User: My target is a bacterial DUF6434 domain-containing protein: MDKFNWHSELLKGNTIITANYKNTQNVRRFFQSHFGTNFKMNREFMAWLKTNVGKTLGDAIREFENKK
My starting nanobody is: EVQLVESGGGLVQPGGSLRLSCAASGRTSSSNTMGWYRQAPGKGRELVAGISGSGRYTGYADSVKGRFTISRDNAKNTLYLQMNSLRPEDTAVYYCAFRRYSFYGYSLSEKTYWGQGTLVTVSS

Structure prediction before any mutation:
Amino acid sequence: MDKFNWHSELLKGNTIITANYKNTQNVRRFFQSHFGTNFKMNREFMAWLKTNVGKTLGDAIREFENKK
Amino acid sequence: EVQLVESGGGLVQPGGSLRLSCAASGRTSSSNTMGWYRQAPGKGRELVAGISGSGRYTGYADSVKGRFTISRDNAKNTLYLQMNSLRPEDTAVYYCAFRRYSFYGYSLSEKTYWGQGTLVTVSS
């Protein structure tokens, strides 16, 4: 089974976080497109993605929209 | 709406295997993400595994990686969980989840549909 290419694949809200997840520029651009250009991938956000394999990028959006 | 019906749960000894099924019906699409969650008594519902709409990409919780396999048959609108090397700590009600994403204007909208659950008991 081919590994998901976190550097180049088109990312969507329903994209599954896979075991080979990497905090790439592709990922940062996806979240900036949703949260705005002032959004920054902080340590908490990046750690959540690495610890929630099997959830989606949409789950990450929901998790961090509820945090203030 | 989407309806989900889980089956295949039961009582099994440690080291045993079970295969869970989840039949999806209603307004479904092969592009929708699905997954298995579980809830042990007195605990919150936790992700077990997720699978992409095509079935090509998967992700597993660390506690089940290497023992459980998620798959789907889009022709039958059915999600599967093959559970091997079962342990007492796998005892839980297992829930199928179906995720619908909708875009209205500039907003991402997500809805999760749940089945009724199927009980898996792993005990000697």
How does it sit?

Reply: Every structure and binding effect here is computed, not measured. Numbering runs sequentially along each chain, not by an antibody scheme.

In CDR1, Ser31 and Thr33 hydrogen-bond to target Asn14. Framework Leu47 rests on target Gly54 and Lys55. In CDR2, Arg56 pairs with target Asp2, and Tyr57 meets target Phe4 and Glu9. In CDR3, Arg99 and Glu110 form salt bridges with target Asp59 and Arg62, Tyr101 covers target Gly13 and Asn14, and Leu108 contacts target Ile61.

User: Thr33 bonds to target Asn14's backbone and leans on Ile16. What's Thr33→Pro likely to do to binding?

Reply: Likely enhance it. Proline gives up the hydrogen bond but nestles against target Asn14, Ile16 and Thr56, and its ring may also stiffen CDR1. This mutant becomes the parent, the design that further edits build on.

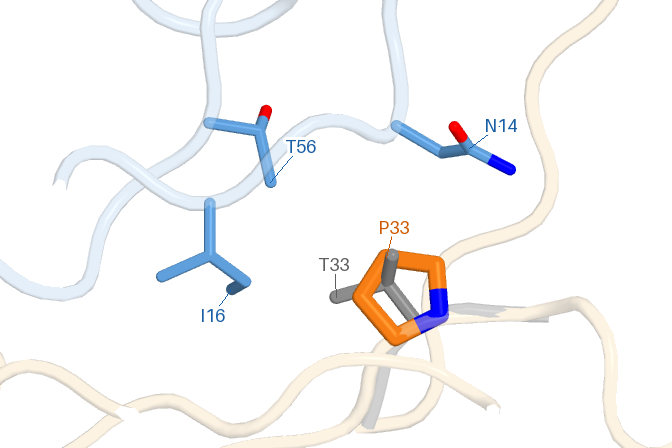
Thr33→Pro beside target Asn14, Ile16 and Thr56, with the old side chain gray, the new orange and target residues blue. Here and below, any dashes link polar atoms that lie close in one sampled model; the text counts only contacts that most of the models share.

User: Gly50 in CDR2 grazes target Ile16 and Gly54, and Tyr106 grazes target His34. Would Gly50→Arg/Tyr106→Arg make a stronger or weaker binder?

Reply: Much weaker, by prediction, with no reliable docking. Arginine may not fit where glycine sat, but this pair can't separate the edits.

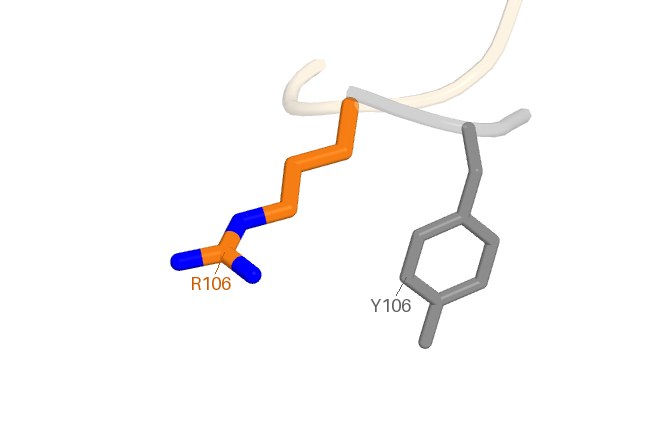
Tyr106→Arg overlaid on the parent's pose, with no target residue close enough to draw.

User: Ser52, like Gly50, brushes target Ile16. What does Gly50→Pro/Ser52→Leu do to the strength of the complex?

Reply: It is predicted to weaken it greatly, leaving the binding mode uncertain. Proline could distort the strand, and leucine could crowd the target.

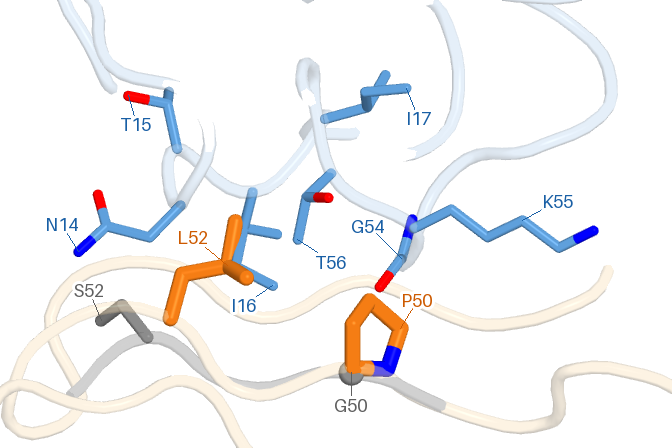
Gly50→Pro/Ser52→Leu overlaid on the parent's pose, near target Asn14, Ile16 and Gly54.

User: At those same light contacts, does Gly50→Thr/Ser52→Tyr lose or gain affinity relative to the parent?

Reply: It loses much of its predicted affinity and finds no convincing placement. Both edits add bulk where space is probably scarce.

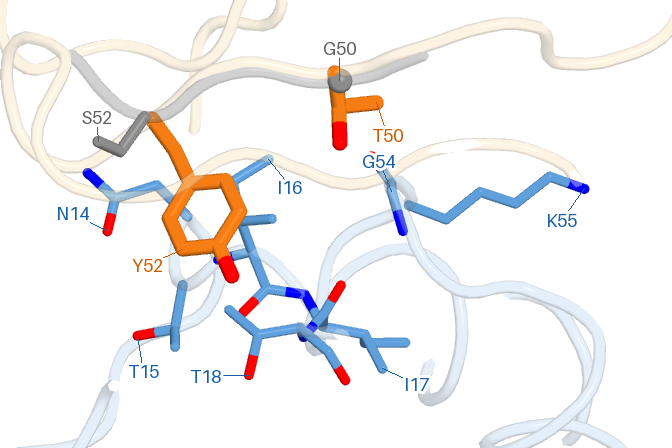
Gly50→Thr/Ser52→Tyr overlaid on the parent's pose, near target Ile16, Ile17 and Gly54.

User: Arg99 pairs with target Asp59. Tyr101 lies against target Gly13, Asn14, Thr56 and Gly58, hydrogen-bonding to Thr56 and Asp59. Does Arg99→Leu/Tyr101→Trp enhance binding?

Reply: No, predicted binding drops sharply, with no dependable pose. Leucine cannot make the salt bridge and tryptophan may be too large; either could be responsible.

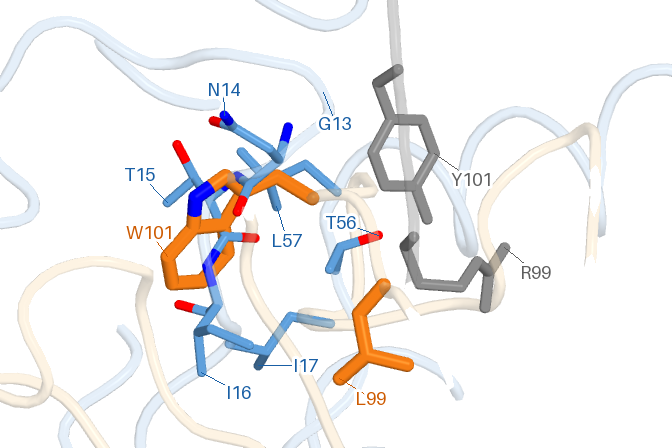
Arg99→Leu/Tyr101→Trp overlaid on the parent's pose, near target Gly13, Asn14 and Thr56.

User: Pro33 contacts target Asn14, Ile16 and Thr56, and Phe103 rests on target His34. What's Pro33→Thr/Phe103→Gly likely to do?

Reply: Likely nothing, so the parent stays. Thr33 regains its hydrogen bond. Gly103 has no lasting contact, but Gly105's backbone now bonds to target His34, while Glu110 stops nestling against target Arg62. Gains and losses may cancel.

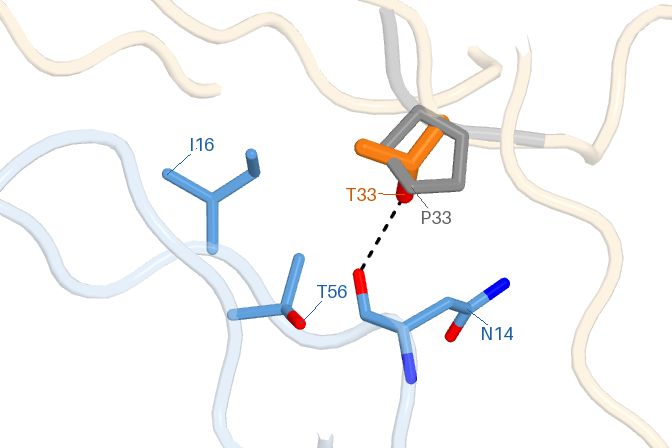
Pro33→Thr beside target Asn14, Ile16 and Thr56.

User: If Gly50→Asn alone were made, beside target Ile16 and Gly54, would the binder be stronger or weaker?

Reply: Far weaker in the prediction, with no trustworthy docking. Changing Gly50 is enough by itself, which suggests that this close approach leaves little room for a side chain.

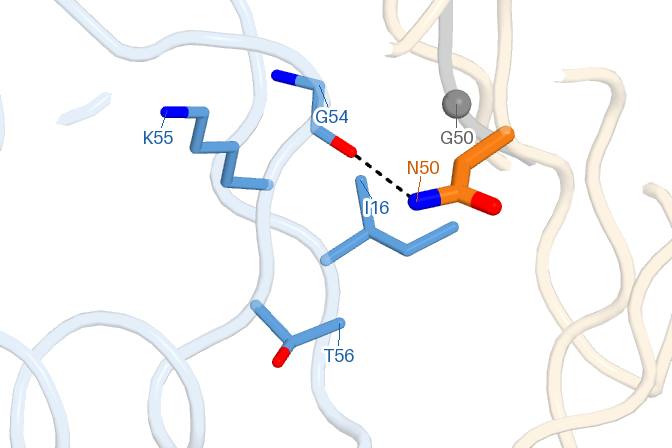
Gly50→Asn near target Ile16, Gly54, Lys55 and Thr56.

User: Thr58 in CDR2 skims target Met1, Ile16 and Thr18. What does Thr58→Ser do to the complex's strength?

Reply: Nothing notable is predicted, and the parent stands. Serine still skims target Ile16 and Thr18, so the missing methyl probably contributes little.

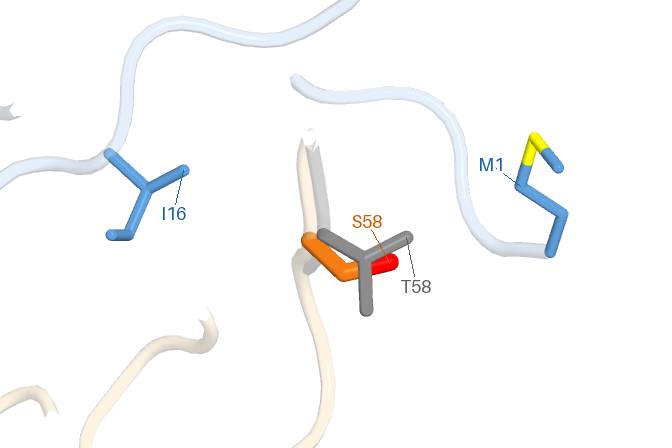
Thr58→Ser beside target Met1 and Ile16.

User: Phe103 lies against target His34. Does Phe103→Leu lose or gain affinity?

Reply: Neither, as modelled, so it isn't kept. Leucine only brushes that histidine, suggesting the aromatic contact is dispensable.

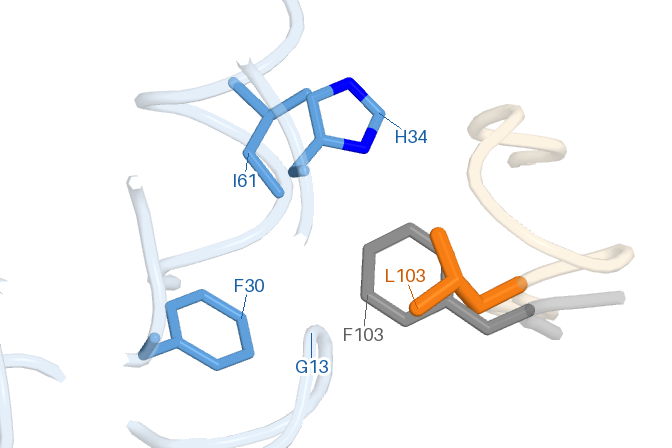
Phe103→Leu near target Gly13, Phe30, His34 and Ile61.

User: Thr58 has those faint contacts, and Ser107 in CDR3 has no steady partner. Does Thr58→Ser/Ser107→Ile enhance binding?

Reply: Yes, it enhances predicted binding, and both edits join the parent. Ser58 behaves as before, while Ile107 lightly touches target His34. Since Ser58 alone is neutral, isoleucine is the likelier contributor, though so faint a contact hardly explains the gain.

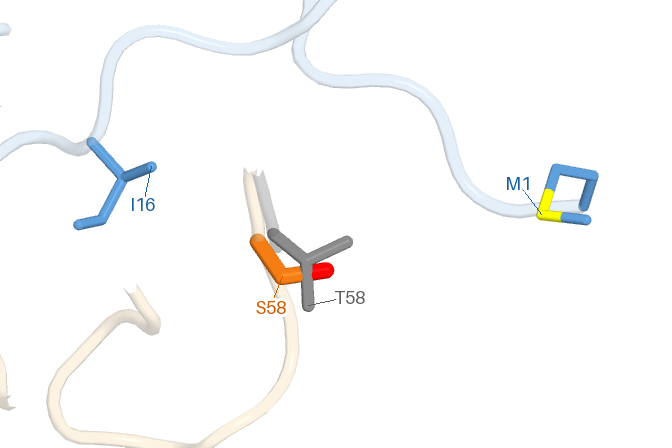
Thr58→Ser, one edit of the pair, beside target Met1 and Ile16.

User: In CDR2, Ile51 grazes target Ile16, and Gly59 grazes target Ile16, Ile17, Val53 and Gly54. What's Ile51→Val/Gly59→Tyr likely to do?

Reply: Likely diminish binding severely; no credible pose emerges. Valine is a modest trim, so I suspect the tyrosine ring, placed where the chains run close.

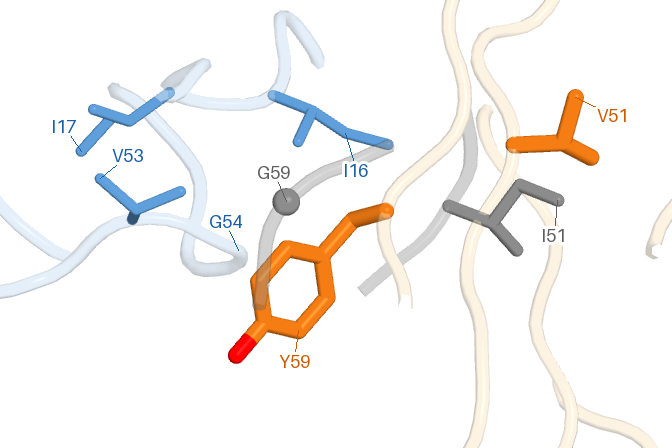
Ile51→Val/Gly59→Tyr near target Ile16, Ile17, Val53 and Gly54.

User: Arg56 lies against target Asp2 in a salt bridge, and Gly59 sits as just described. Would Arg56→Phe/Gly59→Ser be stronger or weaker?

Reply: Much weaker, computationally, with the placement unresolved. Phenylalanine forfeits the charge pair and serine adds bulk, so the cause is ambiguous.

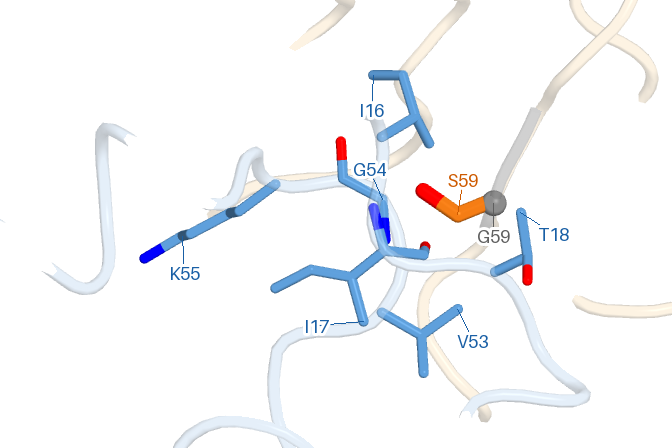
Gly59→Ser, from the pair, overlaid on the parent's pose near target Ile16, Ile17, Val53 and Gly54.

User: What does Gly59→Ser alone, facing those same target residues, do to the complex?

Reply: It greatly weakens the modelled complex, which has no settled pose. Even serine seems too large, or the backbone needs glycine's flexibility. This could account for both paired mutants at this position, leaving Arg56's importance open.

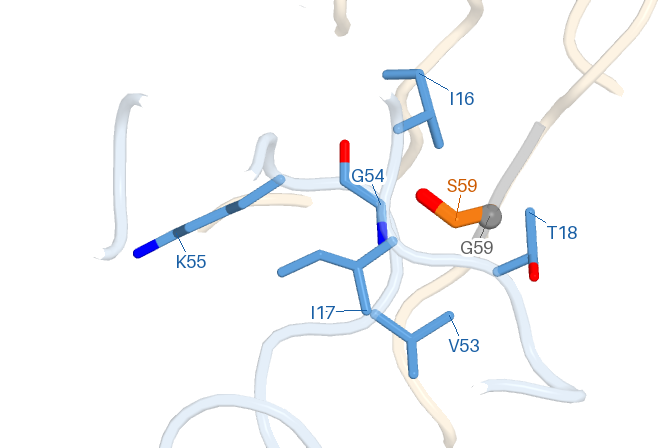
Gly59→Ser overlaid on the parent's pose, near target Ile16, Ile17, Val53 and Gly54.

User: Tyr101 covers target Gly13, Asn14, Thr56 and Gly58, with hydrogen bonds to Thr56 and Asp59. Does Tyr101→Phe lose or gain affinity?

Reply: It gains predicted affinity and becomes the parent. The ring keeps its packing while the hydrogen bonds vanish. Perhaps those bonds don't repay the cost of stripping water from the hydroxyl.

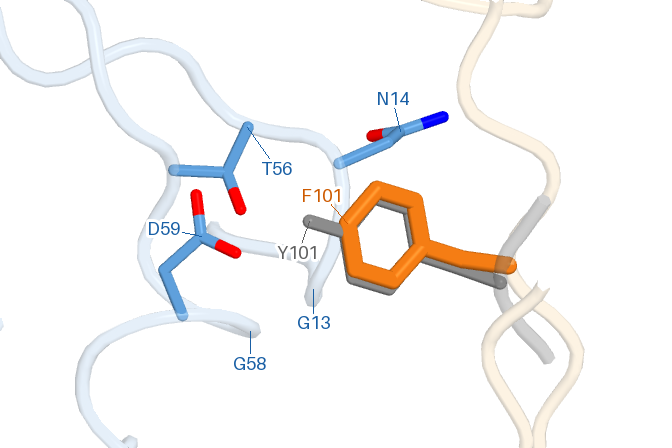
Tyr101→Phe beside target Gly13, Asn14, Thr56, Gly58 and Asp59.

User: Tyr104 in CDR3 makes no lasting target contact. Does Tyr104→Pro enhance binding?

Reply: No, predicted binding is essentially unaltered, and the parent stays. Proline doesn't engage the target either, and the loop apparently tolerates it.

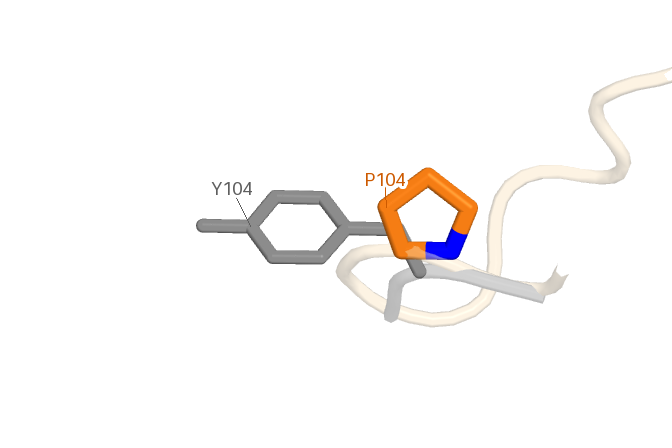
Tyr104→Pro, with no target residue close enough to draw.

User: In this parent, Phe103 and Tyr106 both just brush target His34. What's Phe103→Gly/Tyr106→Arg likely to do?

Reply: Likely enhance binding, and both edits are kept. Gly103 makes no steady contact, but Arg106 hydrogen-bonds to target Ser33, backbone to backbone. Gly105's backbone bonds to target His34, and Leu108 reaches target Gly13. CDR3 may settle closer to the target's helix, though neither edit is tested alone. Arg106's acceptability here also points to Arg50 as the problem in their shared mutant.

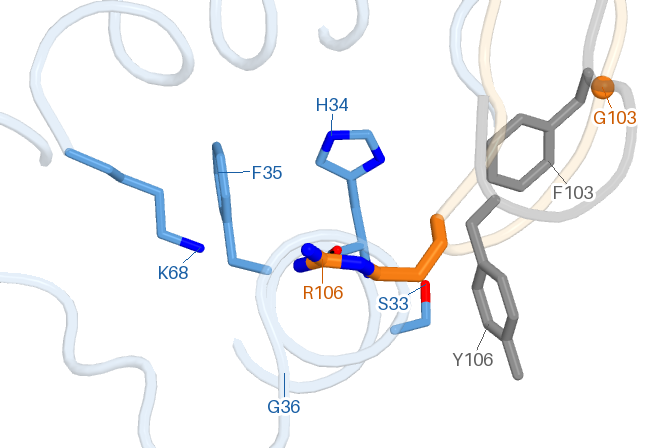
Phe103→Gly/Tyr106→Arg near target Ser33, His34, Phe35 and Gly36.

User: Which design is best overall?

Reply: That last mutant, carrying Thr33→Pro/Thr58→Ser/Tyr101→Phe/Phe103→Gly/Tyr106→Arg/Ser107→Ile. It is predicted to bind far better than the start, with a confidently modelled interface.
Its sequence is: EVQLVESGGGLVQPGGSLRLSCAASGRTSSSNPMGWYRQAPGKGRELVAGISGSGRYSGYADSVKGRFTISRDNAKNTLYLQMNSLRPEDTAVYYCAFRRFSGYGRILSEKTYWGQGTLVTVSS

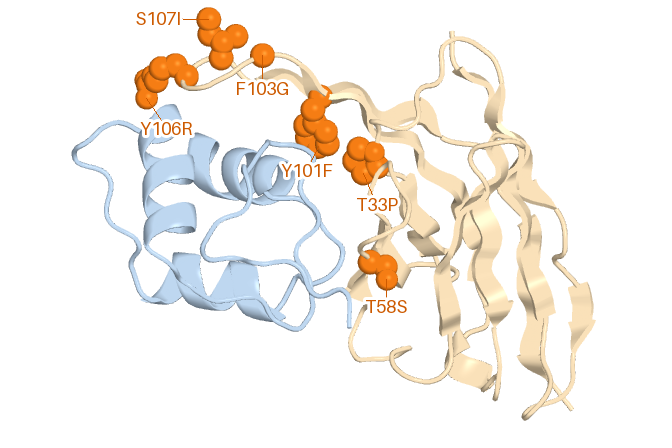
The final complex, target pale blue and binder pale orange, with side chains that differ from the start as orange spheres.

User: What does this target want from a binder?

Reply: The predictions favor nonpolar rings around the target's Gly13–Ile16 loop: proline at binder position 33 and phenylalanine at 101. They also favor a CDR3 whose backbone at 105 and 106 can bond to target His34 and Ser33, with isoleucine probably helpful at 107.

The best model retains Ser31's backbone bond to target Asn14, hydrophobic contacts from Leu47, Tyr57 and Leu108, and the charge pairs of Arg56, Arg99 and Glu110 with target Asp2, Asp59 and Arg62, though no single edit tests these. Binder positions 58, 103 and 104 look tolerant. Above all, avoid replacing binder Gly50 or Gly59, which face target Ile16 and Gly54: every mutant that does so is predicted to bind far more weakly.